Interviewer: A tyrosine stands out on the helical face of our target, a VapC family toxin of a type II toxin-antitoxin system from Thiothrix. The target sequence is: MQHILVDTGAWYAYMDKDDPDHERVAEVLEAHYPLLLTTDFIADEALTLLRYRAGRNAAVRFGELLYSGTLCRLEYITKADQQKAWALFLKYSDHCFSFTDCTSFIVTQRLQIGTAIAIDSDFRAYGLHCLPVNP

The starting nanobody, numbered sequentially along its chain, is: QVQLQESGGGSVQAGGSLRLSCVASGSTSSIFGMDWYRQAPGKQRELVAGIASSGITNYGDFVKGRFTISRDNAKNTVYLQMDSLKPEDTAVYYCAARGRGDGVIEVVYWGHGTQVTVSS

Predicted complex (target, then binder):
């Protein structure tokens, strides 16, 4: 029973039907829905991005699904997670990892998660198996 | 329309077992997952188990191997085998069906619930 981490870009593509990645992301999310996990830092980022780029209705819809507890497991970033994420952030000075990415990487280590549903290459560069598979 | 009917609830002593059933009827071709949730008085509803049409399953952390979700596609029925029951498992158990409500996966149908009571 291994969870799958869902990142900001995947949530955005899922909630915005016009996103070029929408269909591919929807397929993998729906196939794996019992295993989905995201973090509160990702949720903050996704809500903010949806509000600014897709509109209030999309952001509210995502929040309703997320906070009802029926979309995925919501994992909260702890103080210890943040301290370890900061160390990662400093270590990978040659990468464009955001601090949120680093918190996600720490959560994947803590929960022994090997797979992410993610759009950009950062999760793959860190060493996670990413869905959907790159074309 | 899909209708969900739970059965199999009741009262048992701690350490006992129950098997819940949920029969789905109606336009079930649009359903691609079935879940069990529970809600105790004064508490938030929480996931007990889910099974996707792909066969992927998951369980709430509190289950700790005591419950097993399964399905019989020929009967449009999902089961929850509950073993080693504890008083804290006392709750109303709801069957839920997942479909594409507004373009995204969500619970689109809820059953009426079945009471499970576990006494010390």
């Amino acid at each position: 029973m291994q969870h799958i981490l869902v990142d900001t870009g995947a949530w955005y593509a899922y909630m915005d039907k016009d996103d070029p990645d929408h269909e591919r992301v929807a397929e993998v999310l729906e196939a794996h829905y019992p295993l989905l996990l995201t973090t509160d830092f990702i949720a903050d980022e996704a809500l903010t991005l949806l509000r600014y780029r897709a509109g209030r209705n999309a952001a509210v819809r995502f929040g309703e699904l997320l906070y009802s507890g029926t979309l995925c497991r919501l994992e909260y970033i702890t103080k210890a997670d943040q301290q370890k994420a900061w160390a990662l952030f400093l270590k990978y000075s040659d990468h464009c990892f955001s601090f949120t990415d680093c918190t996600s990487f720490i959560v994947t280590q803590r929960l022994q998660i090997g797979t992410a549903i993610a759009i950009d290459s950062d999760f793959r560069a860190y060493g996670l198996h990413c869905l959907p598979v790159n074309p | 329309q899909v209708q969900l009917q739970e059965s199999g609830g009741g009262s048992v002593q701690a350490g006992g077992s129950l098997r819940l059933s949920c029969v789905a009827s109606g336009s079930t071709s649009s359903i691609f997952g079935m879940d069990w949730y529970r809600q105790a008085p004064g508490k938030q509803r929480e996931l007990v188990a889910g099974i996707a049409s792909s066969g992927i399953t998951n369980y709430g952390d509190f289950v700790k191997g005591r419950f097993t979700i399964s399905r019989d596609n020929a009967k449009n029925t999902v089961y929850l085998q509950m073993d080693s029951l504890k008083p804290e498992d006392t709750a109303v158990y709801y069957c839920a069906a997942r479909g594409r409500g507004d373009g995204v996966i969500e619970v689109v149908y809820w059953g009426h619930g079945t009471q499970v009571t576990v006494s010390s």

How does it meet that tyrosine?

Designer: The target's Tyr33 hydrogen-bonds to the binder's Asp35 and to the backbone of binder residues Met34 and Ile51. All structures and outcomes here are computed, not measured.

Interviewer: What does R98G do, in the binder's CDR3 loop?

Designer: Predicted affinity falls sharply. Arg98 lies against the target's Tyr33 and hydrogen-bonds to the backbone of its Thr70. Glycine has no side chain for either job, and no reliable pose emerges.

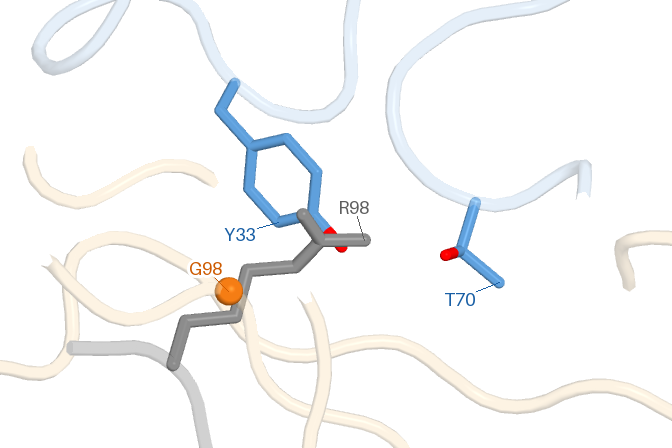
R98G beside Tyr33 and Thr70, with the old side chain gray, the new one orange and target residues blue. Only one of the repeated predictions is pictured each time, with dashes for its possible hydrogen bonds; the text goes by what most predictions agree on, which may be fewer bonds.

Interviewer: And A52Y, in CDR2?

Designer: That mutant badly underperforms in silico. Ala52 nestles against the target's Tyr33 and Pro34, whereas tyrosine leaves the binder's placement uncertain. The ring is probably too large.

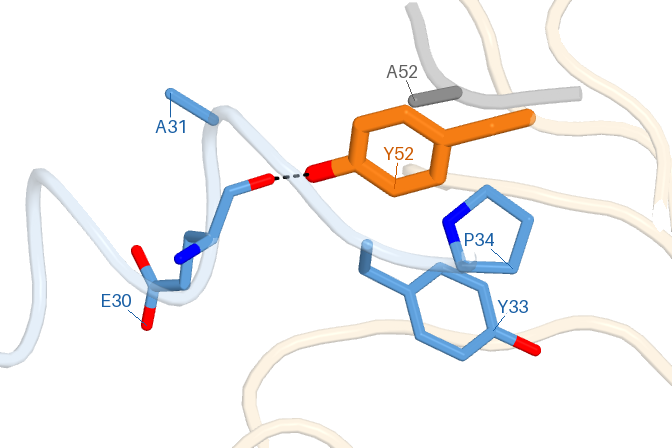
A52Y with target residues Ala31, Tyr33 and Pro34.

Interviewer: What about I56V in CDR2 with D102R in CDR3?

Designer: The pair is predicted to bind more tightly and becomes the current lead. Valine keeps isoleucine's contacts with the target's His32, Pro34 and Leu35. Asp102 only grazes the target, while Arg102 rests against its Arg61 despite their like charges. The binder's Arg100 also gains a salt bridge to target Glu23. Neither mutation can take the credit alone.

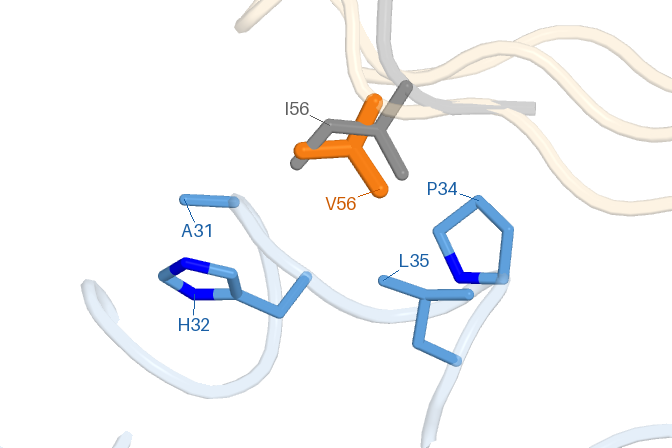
I56V with target residues His32, Pro34 and Leu35.

Interviewer: How does I105P fare, in CDR3?

Designer: Predicted affinity rises, making this the current lead. Ile105 touches the target's Tyr14, Leu29 and Glu30, with a backbone hydrogen bond to Tyr14. Proline gives up that bond and settles against Tyr14 and Met15. The binder's Glu106 gains a backbone hydrogen bond to target Arg61, and Arg102 leaves that like charge behind. Proline may stiffen the loop in a useful shape.

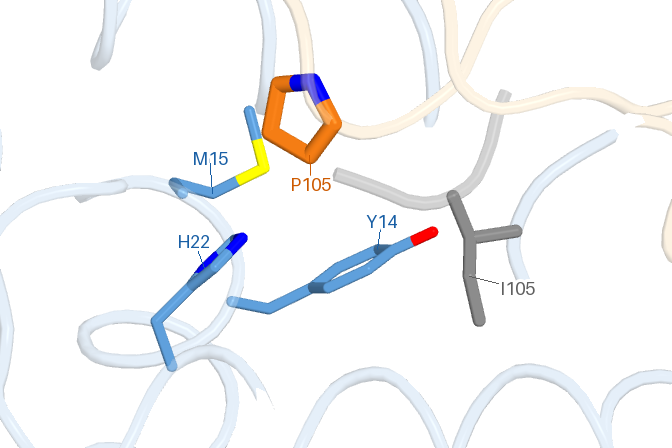
I105P, with the old binder overlaid on the new pose, near target residues Tyr14 and Met15.

Interviewer: And T57I, in CDR2?

Designer: It is expected to be a much weaker binder. Thr57 merely brushes the target's Met1, Pro34 and Leu35, and isoleucine makes no consistent contact. The contacts don't explain so large a drop.

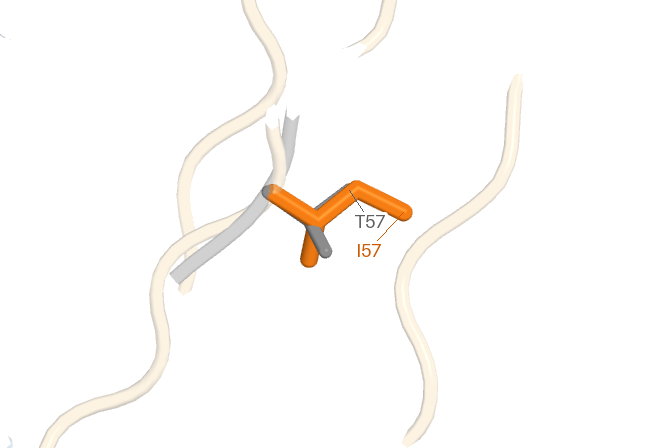
T57I, with the old binder overlaid on the new pose and no target residue near enough to draw.

Interviewer: What happens with M34Y, in CDR1?

Designer: The predicted effect is negative. The backbone hydrogen bond to the target's Tyr33 survives, but CDR3 loses contacts with target Thr70, Met15 and Arg61. The bulkier side chain may disturb that loop indirectly.

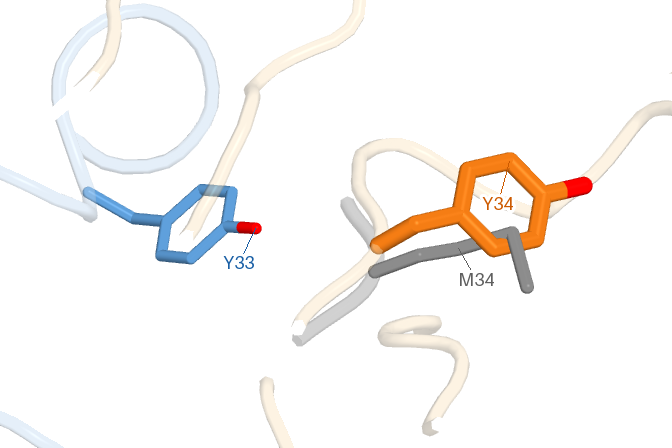
M34Y with the target's Tyr33.

Interviewer: What about A52P?

Designer: It is predicted to bind far more weakly. Proline still touches the target's Tyr33 and Pro34, but the binder's Ile51 and Ser54 lose their hydrogen bonds to target Tyr33 and Ala31. Like tyrosine, proline seems to fit this spot less well than alanine.

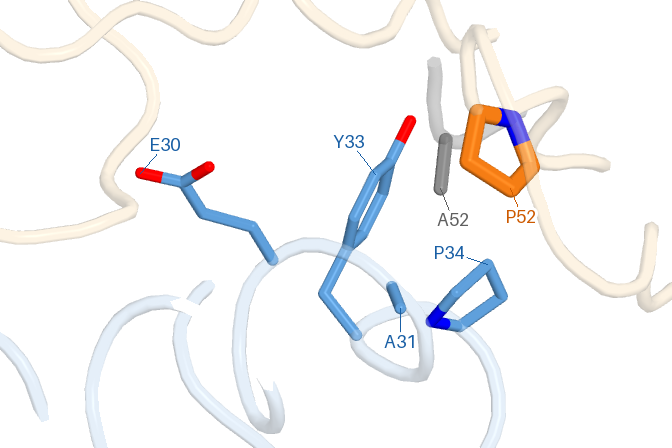
A52P with target residues Ala31, Tyr33 and Pro34.

Interviewer: And R98F?

Designer: This mutant underperforms the current lead in silico. Phenylalanine keeps contact with the target's Tyr33 and Thr70 and adds Leu71, but cannot make arginine's hydrogen bond to the Thr70 backbone. Although the binder's Tyr37 now bonds there, the new contacts apparently don't replace arginine's.

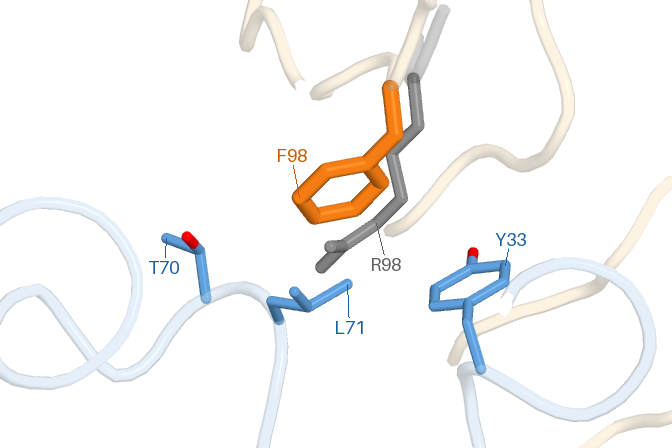
R98F with target residues Tyr33, Thr70 and Leu71.

Interviewer: What does G50D do, in CDR2?

Designer: Predicted affinity falls steeply. Gly50 lightly touches the target's Tyr33 and Pro34, and aspartate yields no dependable pose. A charge beside those rings is plausibly costly.

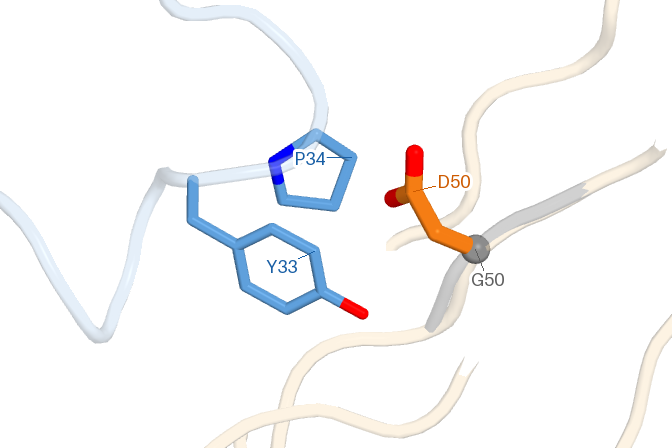
G50D, overlaid on the earlier design's pose, with target residues Tyr33 and Pro34.

Interviewer: How about E106L, in CDR3?

Designer: It outperforms the current lead in silico and replaces it. Glu106 hydrogen-bonds to the target's Tyr14 and, through its backbone, to Arg61, while touching Leu65. Leucine keeps only the Leu65 contact. A nonpolar side chain probably suits that greasy neighbor better than a charge does.

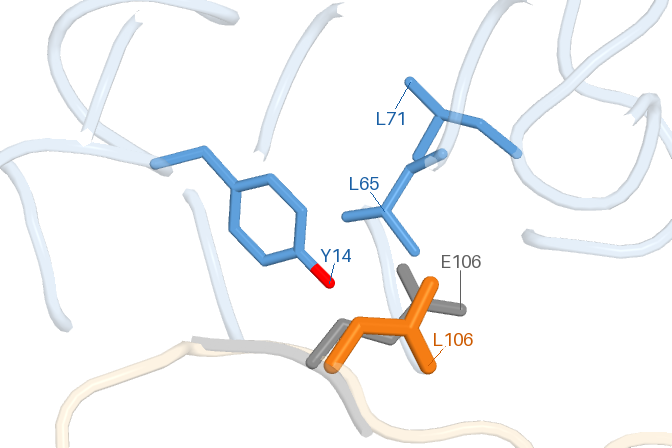
E106L with target residues Tyr14, Leu65 and Leu71.

Interviewer: And D35W in CDR1 with R100L in CDR3?

Designer: The predicted effect is strongly negative, and no trustworthy pose remains. Asp35 hydrogen-bonds to the target's Tyr33, and Arg100 forms salt bridges with its Glu23 and Glu30. Both polar anchors become hydrophobic, so either change could be responsible.

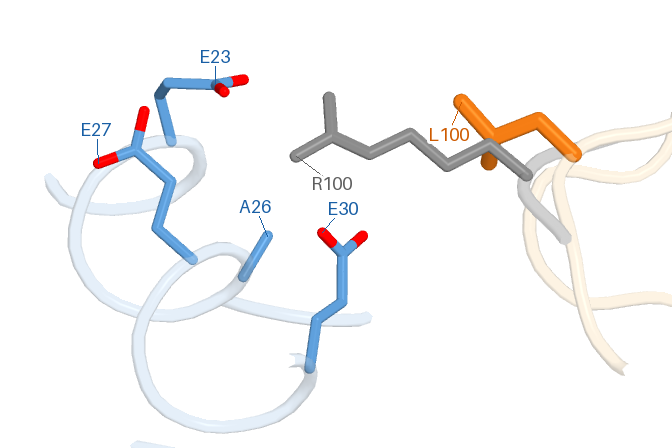
R100L, overlaid on the earlier design's pose, with target residues Glu23 and Glu30.

Interviewer: What about G50P with R98L?

Designer: This mutant is expected to be a weaker binder. Pro50 presses on the target's Tyr33 and Pro34 more than glycine does. Leu98 still touches Tyr33 but loses the hydrogen bond to target Thr70. That loss echoes R98F, though proline's share is unknown.

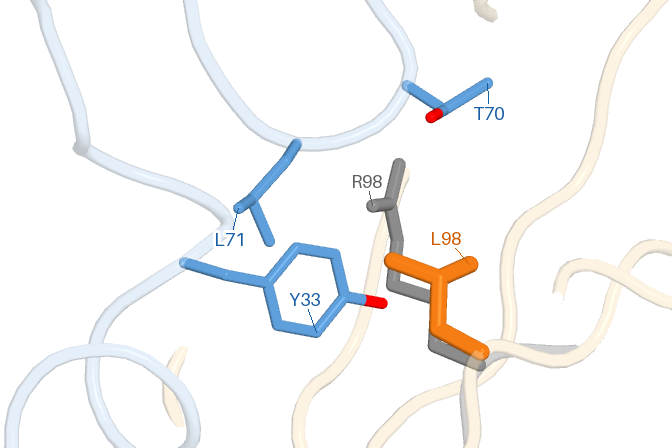
R98L with target residues Tyr33, Thr70 and Leu71.

Interviewer: And P105N with L106R?

Designer: Predicted affinity falls a long way, with no convincing pose. Pro105 and Leu106 cover the target's Tyr14, Met15 and Leu65. Polar replacements probably suit this patch poorly, though their effects can't be separated.

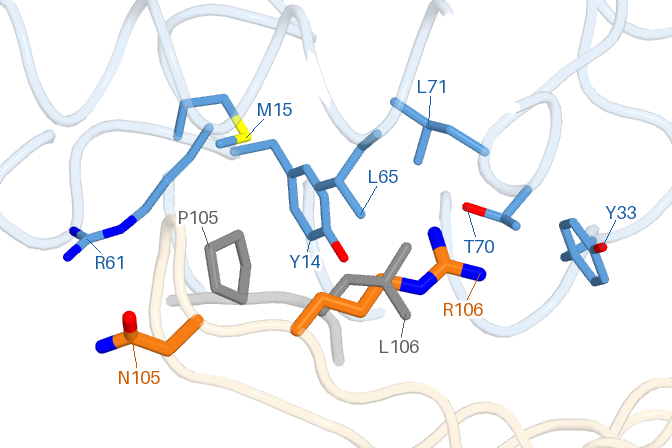
P105N and L106R with target residues including Tyr14, Met15 and Leu65.

Interviewer: What does G33R do, in CDR1?

Designer: It underperforms heavily in silico. The binder's Gly33 scarcely meets the target's Tyr33, whereas arginine lies against it and hydrogen-bonds to its backbone. But the binder shifts, and its Met34 and Asp35 lose their bonds to that tyrosine. The long side chain seems to displace existing interactions.

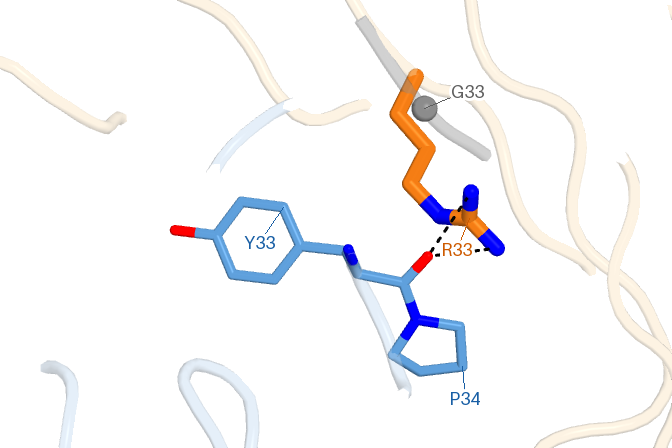
G33R with target residues Tyr33 and Pro34.

Interviewer: What if A52P and T57I are combined?

Designer: The pair is predicted to bind more weakly than the current lead. Pro52 adds contact with the target's Ala31, while Ile57 just skims its Met1. The binder's Ser54 again loses its hydrogen bond to Ala31, though Val56 gains one through its backbone. That may explain why the drop is milder than either mutation caused in an earlier lead.

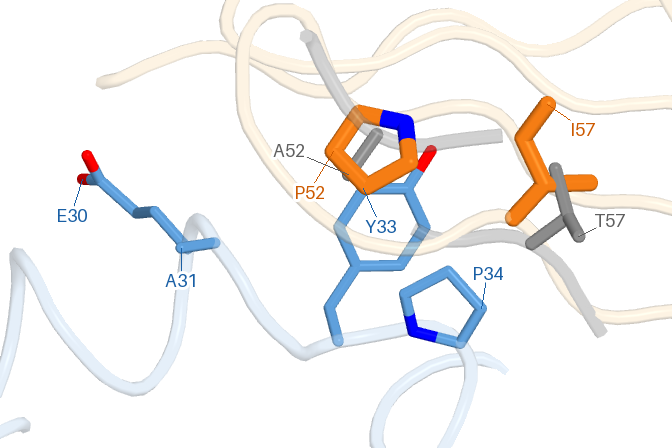
A52P and T57I with target residues Ala31, Tyr33 and Pro34.

Interviewer: And V104Q, in CDR3?

Designer: Predicted affinity is essentially unchanged, so the current lead stays. Glutamine keeps valine's contact with the target's Arg61 and adds a hydrogen bond, which perhaps only replaces bonds to water.

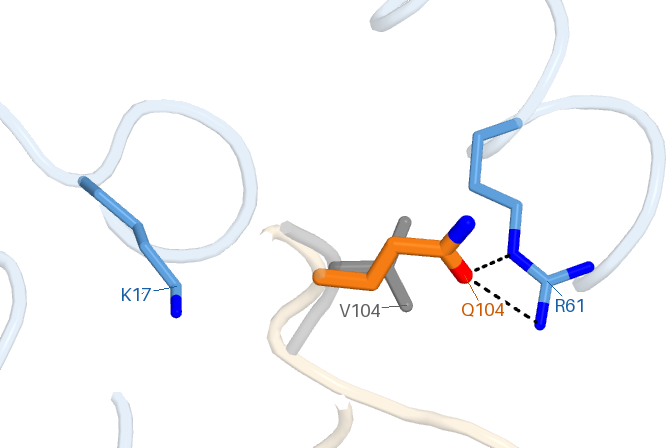
V104Q with target residues Lys17 and Arg61.

Interviewer: How does D35R fare with V108I, in CDR3?

Designer: The predicted effect is very negative, with no settled pose. Val108 only grazes the target's Thr70, while Asp35 hydrogen-bonds to its Tyr33. Swapping that short acid for a long base is the likelier cause, but it isn't tested alone.

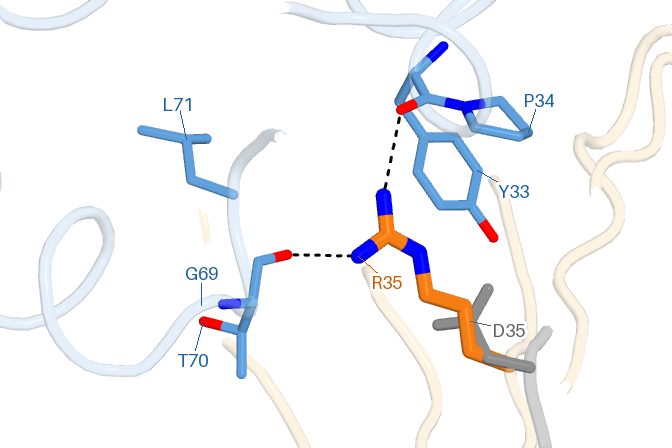
D35R with target residues Tyr33, Pro34 and Thr70.

Interviewer: Which design comes out best overall?

Designer: The one carrying I56V, D102R, I105P and E106L. It has a confidently modelled interface and is predicted to bind far more tightly than the start. Its sequence is: QVQLQESGGGSVQAGGSLRLSCVASGSTSSIFGMDWYRQAPGKQRELVAGIASSGVTNYGDFVKGRFTISRDNAKNTVYLQMDSLKPEDTAVYYCAARGRGRGVPLVVYWGHGTQVTVSS

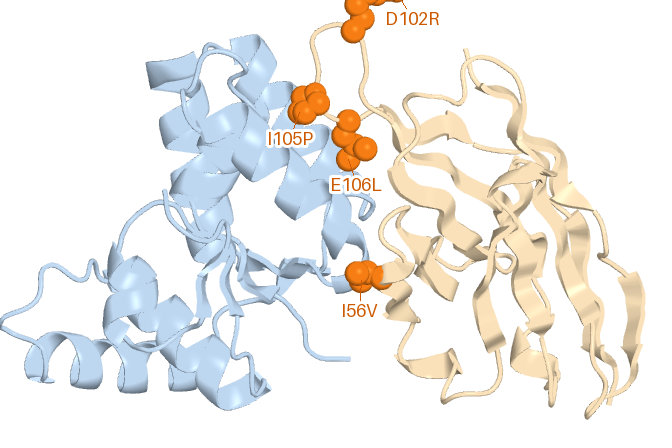
The final complex, with the target pale blue, the binder pale orange and the changed side chains as orange spheres.

Interviewer: So what does this target want from a binder?

Designer: The predictions favor a close fit around the target's Tyr33 and Pro34. On the binder, that means small residues at Gly33, Gly50 and Ala52, with hydrogen bonds from Asp35 and the backbone of Met34 and Ile51. Ser54, Val56 and Asn58 hold the target's stretch from Ala31 to Leu35.

In CDR3, they favor Arg98 reaching the target's Thr70 backbone, Arg100 facing its Glu23 and Glu30, and nonpolar Pro105 and Leu106 over its Tyr14, Met15 and Leu65. Position 104 accepts valine or glutamine.

They disfavor added bulk or charge crowding the target's Tyr33, proline at binder position 52, isoleucine at 57, and trading away Arg98's hydrogen bond for more nonpolar contact.